# Substitutions in a minibinder against a bacterial VapC family toxin

The binder covers an exposed β-strand on the target and the helices and loops to either side, a largely hydrophobic surface bordered by acidic side chains. The target is a VapC family toxin from a bacterial type II toxin-antitoxin system. All structures and binding outcomes described here come from computation, and none has been measured.

Target sequence: MLDIDDEARTLAEKIISNKGMPEEFPEDALHIAVAAVNGIEVIITWNIGHLNNPFTRKKIRQIVENQGYACPEICSPDELLEVKK

Starting binder, 92 residues: SNLTEELRERAEEMIEAAVEFAQERAEEEAEELEEEDEDADEVSVRVIFWLGEGPGYGNMYEFTVRRNGDYRGPISREELAEKIVEFLARRQ

Modelled complex:
Amino acid sequence: MLDIDDEARTLAEKIISNKGMPEEFPEDALHIAVAAVNGIEVIITWNIGHLNNPFTRKKIRQIVENQGYACPEICSPDELLEVKK
Amino acid sequence: SNLTEELRERAEEMIEAAVEFAQERAEEEAEELEEEDEDADEVSVRVIFWLGEGPGYGNMYEFTVRRNGDYRGPISREELAEKIVEFLARRQ
Repeated sequence: MLDIDDEARTLAEKIISNKGMPEEFPEDALHIAVAAVNGIEVIITWNIGHLNNPFTRKKIRQIVENQGYACPEICSPDELLEVKK
Repeated sequence: SNLTEELRERAEEMIEAAVEFAQERAEEEAEELEEEDEDADEVSVRVIFWLGEGPGYGNMYEFTVRRNGDYRGPISREELAEKIVEFLARRQ
């Protein structure tokens, strides 16, 4: 049985190798992978500049789900405040 | 009021929005369970504020929101607000 670090590392590598995330941002891929492996359902971050593209978020979701994990929802505080009435 | 009070008010606003979002998600998950399912009242959503930037390790602060809106640790709401204020102040 792989430990959580190995499982998350493998998923992060899949996110990058399947072009869900640029190779220049391996730490971002790892953060998403750690969250997914641990069953986190929501990630709130300002660190979504290269993720601020619905096609990119959809691609990451497809990769993560293809690996057997539920994909966390990734959003910024600004996005959450904008959906309030 | 001073800058720190403004940042604290913004942080609290952001946390409130996150709790509302997570609570709505918890309710949606509970509704997908059968009506008599005992687990429906125990549905909760785990949330991370990821306050990192650039290369290197980011800080991830976890909390849980139950379907009734209750906020649970491990990070307290007060500590989370402080971390958000620190993050926003550094970016000023």

The binder's first strand pairs with the target backbone from Glu41 to Ile44. On one side, the binder's first and third helices cover target Trp46, Pro77 and Leu80. On the other, binder Trp50 lies against target His31. Each design makes three substitutions in the incumbent, the best binder so far, and is compared with it.

## Design 1

Changing alanine 18 to proline, arginine 46 to aspartate and phenylalanine 49 to methionine is expected to hurt greatly. Binder Asp46 keeps the strand pairing but loses arginine's hydrogen bond to the backbone of target Asn38. Binder Pro18 and Met49 both touch target Ile44, but proline lacks an amide hydrogen and may distort the first helix. The three effects cannot be separated.

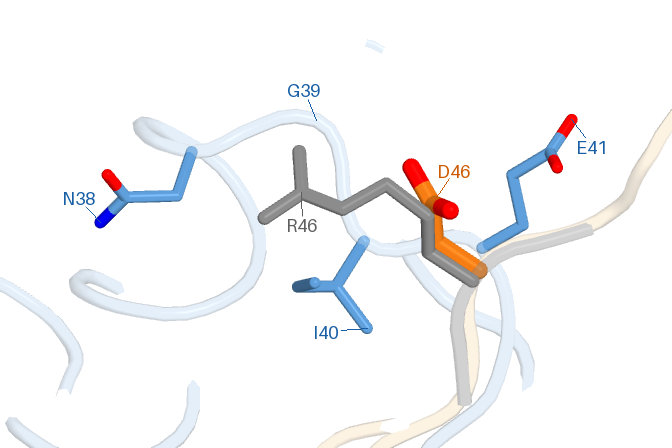
Binder arginine 46 (gray) to aspartate (orange), with target Asn38, Ile40 and Glu41 in blue. Throughout, dashed lines are the polar contacts of just the one model drawn; the discussion ignores those that don't recur across predictions.

## Design 2

Glutamate 13 to aspartate, valine 45 to aspartate and leucine 51 to glutamate are together expected to hurt. Binder Asp45 puts a negative charge beside target Glu41, while loop residue 51 largely loses its hold on target Trp46. Repulsion and poorer hydrophobic packing are both plausible causes. Binder position 13 remains peripheral.

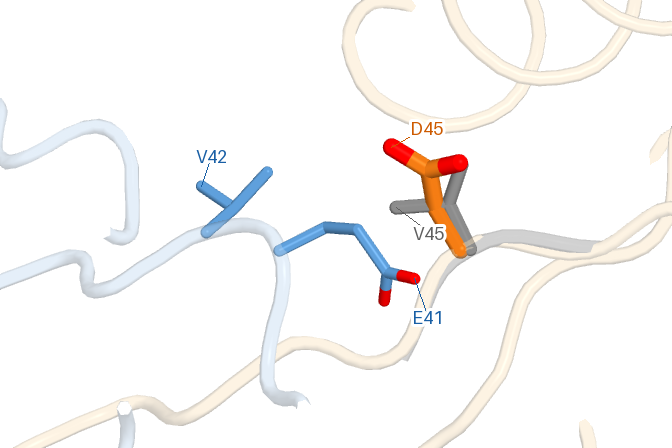
Valine 45 to aspartate, beside target Glu41 and Val42.

## Design 3

With arginine 25 to aspartate, isoleucine 48 to leucine and leucine 51 to isoleucine, binding is expected to stay about the same. The two conservative substitutions preserve contact with target Ile40 and Trp46. Binder Asp25 gives up the salt bridge to target Glu41 and approaches target Glu73, so that bridge appears dispensable. The incumbent stands.

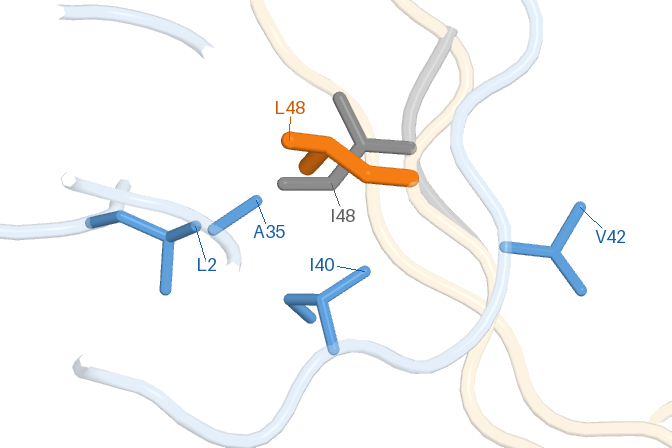
Isoleucine 48 to leucine, among target Leu2, Ala35, Ile40 and Val42.

## Design 4

This design changes glutamate 53 to lysine, glutamate 62 to tyrosine and phenylalanine 87 to tryptophan, and is expected to make little difference. Binder Tyr62, on the second strand, reaches target Leu2 as well as Ile40. Binder Trp87 meets target Trp46 as phenylalanine does, and loop position 53 has no lasting contact. The larger rings seem tolerated, but nothing is carried forward.

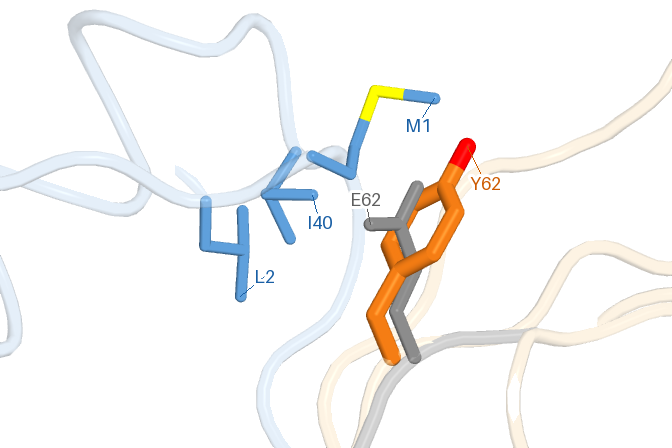
Glutamate 62 to tyrosine, near target Met1, Leu2 and Ile40.

## Design 5

The combination of alanine 17 to tryptophan, arginine 25 to tyrosine and valine 45 to phenylalanine is expected to hurt badly. Binder Trp17 and Phe45 add bulk but keep the same partners, target Leu80 and Glu41. Binder Tyr25 trades the salt bridge for contact with target Val42, and binder Phe21 parts from target Glu73. The added rings may crowd the first helix out of its fit.

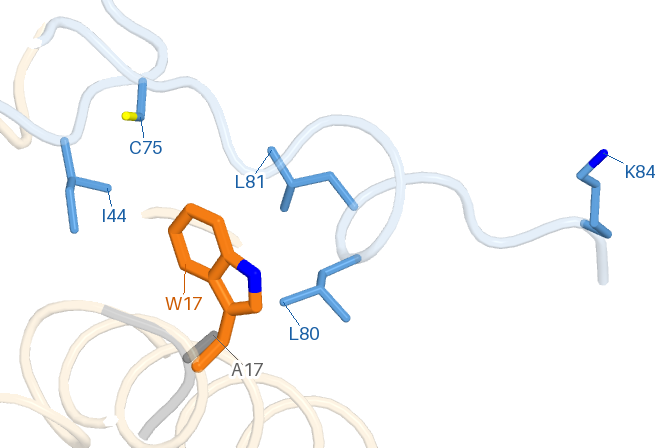
Alanine 17 to tryptophan, with target Ile44, Leu80, Leu81 and Lys84.

## Design 6

Changing glutamate 13 to arginine, phenylalanine 21 to valine and tryptophan 50 to arginine is expected to hurt. Binder Val21 still touches target Leu80 but falls short of target Val42 and Glu73. Binder Arg50 gains a salt bridge to target Asp28 and keeps a hydrogen bond to target His31, yet loses target Ile43. The new charge pair apparently cannot make up for two missing aromatic rings.

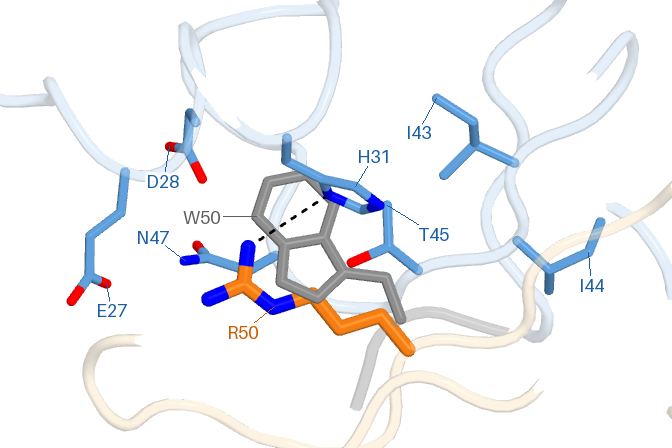
Tryptophan 50 to arginine, with target Asp28, His31, Ile43 and Thr45.

## Design 7

Glutamate 24 to arginine, isoleucine 48 to valine and glycine 56 to proline are together expected to help. Where glycine makes no stable contact, binder Pro56 rests on Leu30, His31 and Val34 of a target helix, and its ring may also stiffen the loop. Binder Val48 keeps the strand pairing and adds target Ile43, while binder Arg24 only grazes target Val83. Binder Glu16 also gains a salt bridge to target Lys84. The added packing is a likely explanation, though no substitution is isolated. All three pass into the new incumbent.

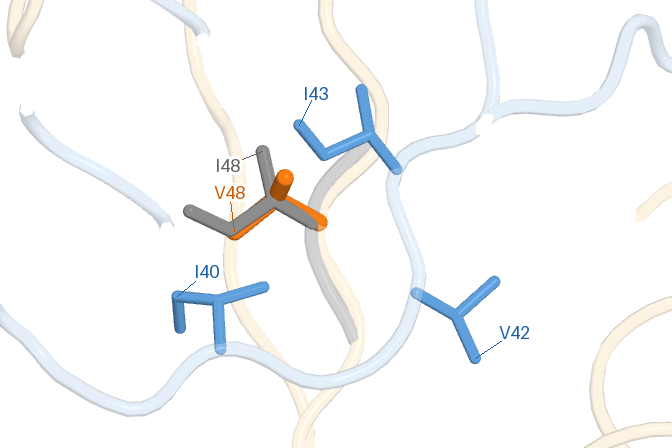
Isoleucine 48 to valine, beside target Ile40, Val42 and Ile43.

## Design 8

For glutamate 29 to lysine, serine 44 to aspartate and proline 55 to serine, the expected net effect is negligible. Binder Lys29 turns a like-charge encounter with target Glu41 into a salt bridge. However, binder Asp44 brings a new negative charge to the same residue, and binder Arg25 loses its bridge there. These effects may cancel, and the incumbent is retained.

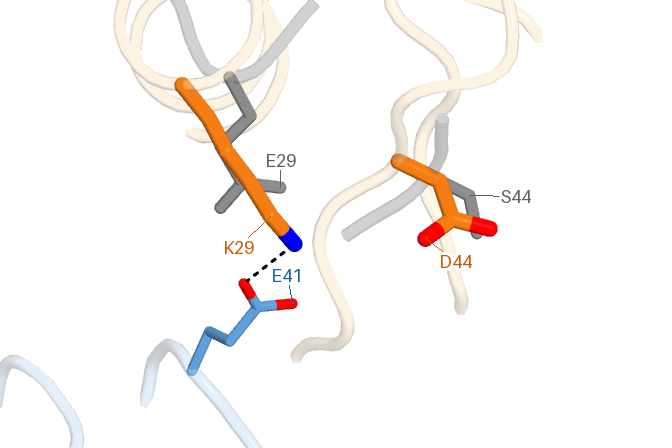
Glutamate 29 to lysine and serine 44 to aspartate, around target Glu41.

## Design 9

Changing methionine 14 to isoleucine, glutamate 29 to lysine and leucine 51 to methionine is expected to help. Binder Lys29 again takes over from Arg25 in bridging target Glu41, now without an aspartate at binder position 44. Binder Ile14 keeps target Trp46 and Pro77 but releases Leu81. Binder Met51 stays against target Trp46, which binder Phe49 now also reaches. Better charge matching and a closer fit around that ring may both contribute. This design becomes the incumbent.

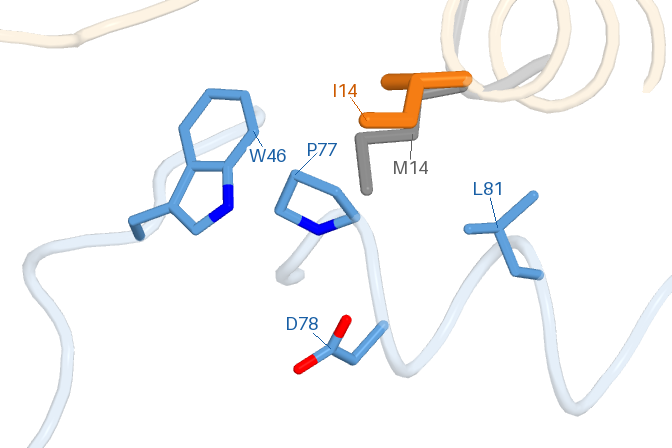
Methionine 14 to isoleucine, with target Trp46, Pro77 and Leu81.

## Design 10

Glutamate 6 to arginine, glutamate 27 to glutamine and glutamate 78 to serine are expected neither to help nor to hurt as a set. None of these helical positions engages the target consistently, before or after. Removing negative charge away from the interface seems to offer little, and the incumbent stays.

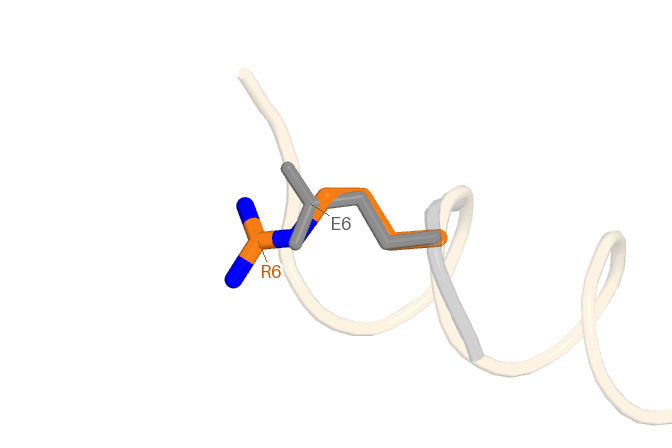
Glutamate 6 to arginine, with no target residue close enough to show.

## Design 11

After glutamate 16 to aspartate, tyrosine 61 to phenylalanine and alanine 89 to leucine, predicted binding is essentially unchanged. Binder Asp16 just brushes target Lys84, and the other two positions remain outside the interface, which probably explains the result. None is kept.

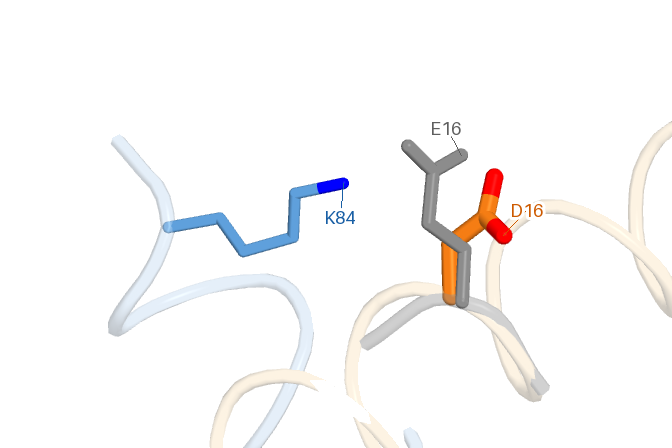
Glutamate 16 to aspartate, near target Lys84.

## Design 12

Changing arginine 24 to glutamate, glutamate 82 to arginine and glutamate 86 to alanine is expected to be neutral. These helical positions have no persistent target contact in either design. Because position 24 reverts without evident cost, the gain in design 7 more likely comes from binder Val48, Pro56 or both. The incumbent remains, still carrying Arg24.

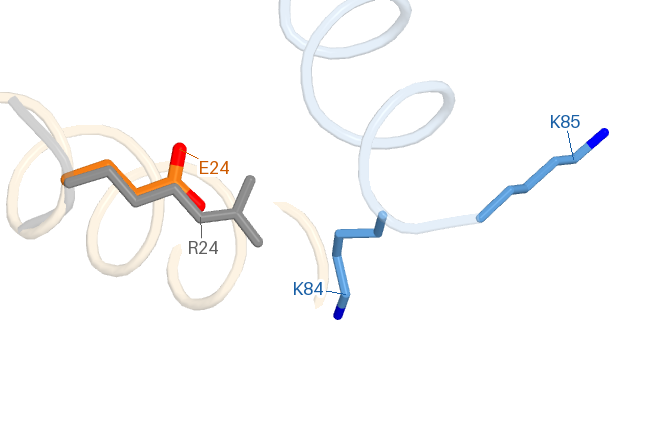
Arginine 24 to glutamate, with target Lys84 and Lys85.

## Design 13

This design combines alanine 18 to phenylalanine, arginine 24 to glutamate and phenylalanine 49 to threonine, and is expected to hurt. Binder Thr49 loses target Trp46 and scarcely reaches target Ile44. Binder Phe18 now touches both, along with target Pro77 and Leu80, but binder Ile14, Ala17 and Leu88 each lose a contact. A ring supplied from the helix seems to disturb its neighbours and to be a poor replacement for the one on the strand.

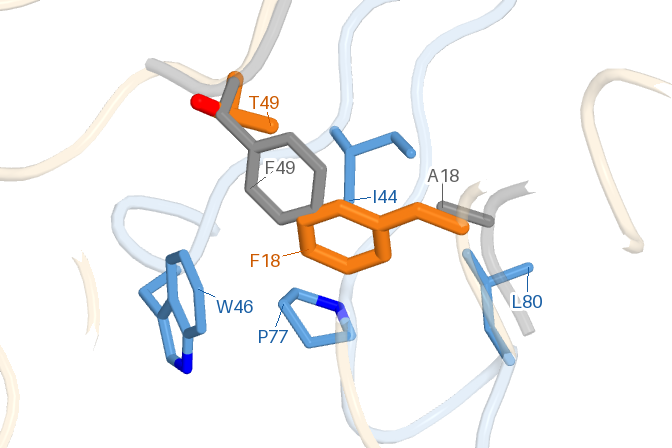
Alanine 18 to phenylalanine and phenylalanine 49 to threonine, with target Ile44, Trp46, Pro77 and Leu80.

## Design 14

Arginine 24 to tyrosine, phenylalanine 49 to tyrosine and leucine 88 to tyrosine are jointly expected to hurt. Binder Tyr88 adds a hydrogen bond to target Trp46, but binder Tyr49 and Met51 both lose contact with that ring. Binder position 24 stays clear of the target. The hydroxyl groups and extra bulk may fit poorly in this hydrophobic cluster.

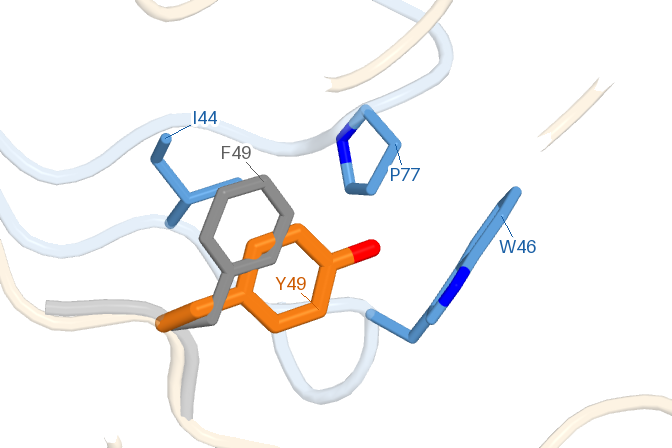
Phenylalanine 49 to tyrosine, with target Ile44, Trp46 and Pro77.

## Design 15

Changing phenylalanine 21 to leucine, valine 45 to isoleucine and methionine 60 to valine is expected to hurt. Like valine in design 6, binder Leu21 retains target Leu80 but loses target Val42 and Glu73, suggesting that the site needs the reach of the ring. The shorter binder Val60 also withdraws from target His31, whereas binder Ile45 keeps its contact with target Glu41.

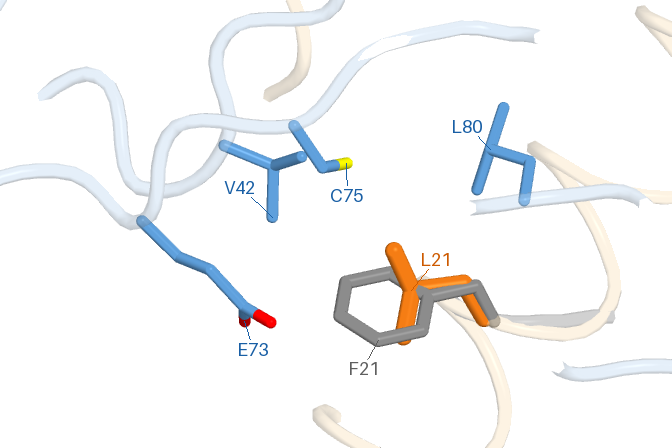
Phenylalanine 21 to leucine, among target Val42, Glu73, Cys75 and Leu80.

## Design 16

Taken together, alanine 18 to arginine, glutamate 20 to aspartate and arginine 46 to lysine are expected to hurt. Binder Lys46 preserves the charge but loses the hydrogen bond to the backbone of target Asn38. Binder Arg18 bonds to the backbone of target Ser76 and Pro77, yet binder Ala17 leaves target Leu80, possibly through crowding as in design 13. Binder Asp20 loses only a faint contact with target Lys84.

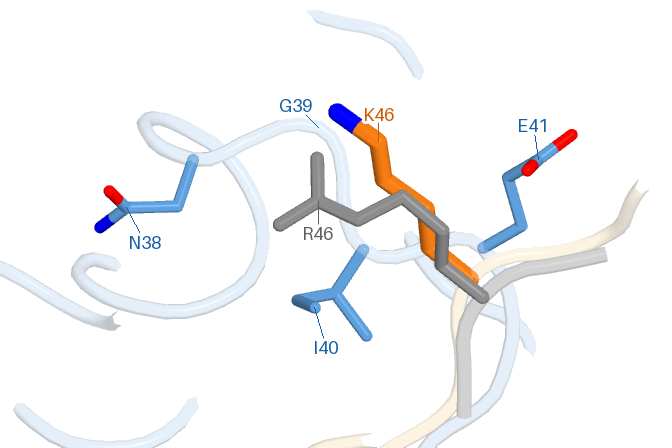
Arginine 46 to lysine, beside target Asn38, Ile40 and Glu41.

## Design 17

The set of valine 48 to serine, phenylalanine 49 to tyrosine and proline 56 to tyrosine is expected to hurt severely. Binder Ser48 keeps its backbone bonds but loses target Ile43. Binder Tyr56 only skims target His31, although binder Tyr57 moves against that helix. Binder Tyr49 holds both of its contacts this time. Losing the packing gained in design 7 probably accounts for much of the decline.

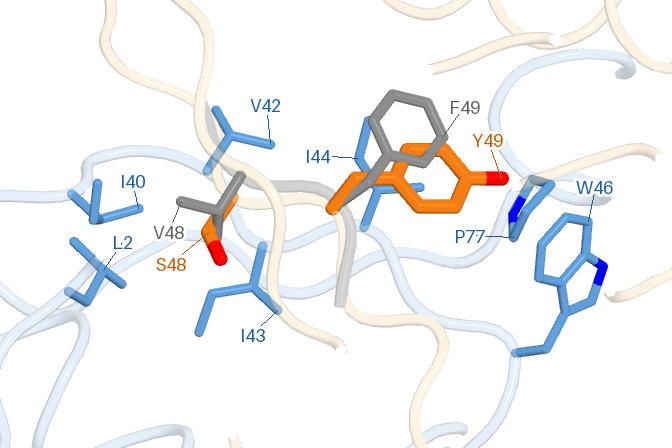
Valine 48 to serine and phenylalanine 49 to tyrosine, with target Ile40, Ile43, Ile44 and Trp46.

## Design 18

Changing alanine 17 to leucine, lysine 29 to arginine and tryptophan 50 to arginine is expected to hurt a great deal. Binder Arg29 maintains the bridge to target Glu41. Binder Arg50 again pairs with target Asp28 but loses target Ile43 and Asn47. Binder Leu17 extends to target Leu81 and Lys84, while binder Ile14 and Pro56 lose target Trp46 and Leu30, respectively. Both the missing indole ring and the bulk at position 17 may be responsible.

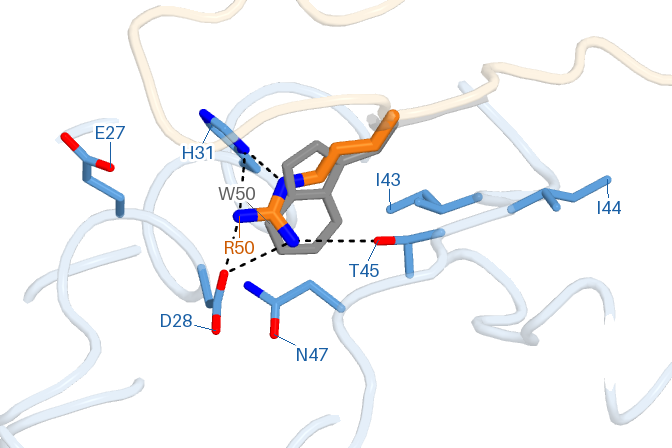
Tryptophan 50 to arginine, with target Asp28, His31, Ile43 and Asn47.

## The final design

Design 9 is the best overall, with a confidently modelled interface and far better predicted binding than the start. It carries methionine 14 to isoleucine, glutamate 24 to arginine, glutamate 29 to lysine, isoleucine 48 to valine, leucine 51 to methionine and glycine 56 to proline.

Final sequence: SNLTEELRERAEEIIEAAVEFAQRRAEEKAEELEEEDEDADEVSVRVVFWMGEGPPYGNMYEFTVRRNGDYRGPISREELAEKIVEFLARRQ

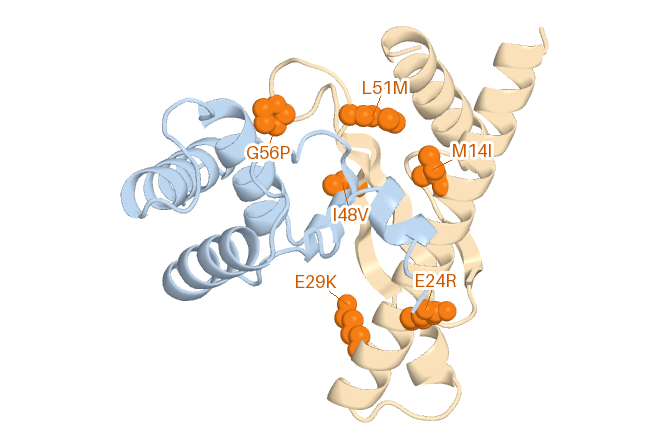
The final complex, with the target in pale blue, the binder in pale orange and side chains that differ from the start as orange spheres.

## What the target wants from a binder

The predictions favor a binder whose residues 46 to 50 pair with the target's exposed strand, with close packing on both sides. Since the substitutions come in groups, the preferences at single positions are inferences. On one side, binder Trp50, Pro56 and Met60 surround target His31, and an aliphatic residue at binder position 48 covers target Ile40. On the other, binder Phe21 spans target Val42, Glu73 and Leu80, while binder Phe49 and hydrophobic residues at 14, 51, 87 and 88 enclose target Trp46. At the rim, the models favor binder Arg46 for its bond to target Asn38, and a positive charge such as binder Lys29 near target Glu41.

The predictions disfavor replacing the small alanines at binder positions 17 and 18, shrinking binder Phe21, or exchanging binder Trp50 for arginine. They also argue against acidic side chains beside target Glu41 and polar ones at binder positions 48, 49 and 51. A new salt bridge or hydrogen bond is not expected to help when it comes at the cost of this packing.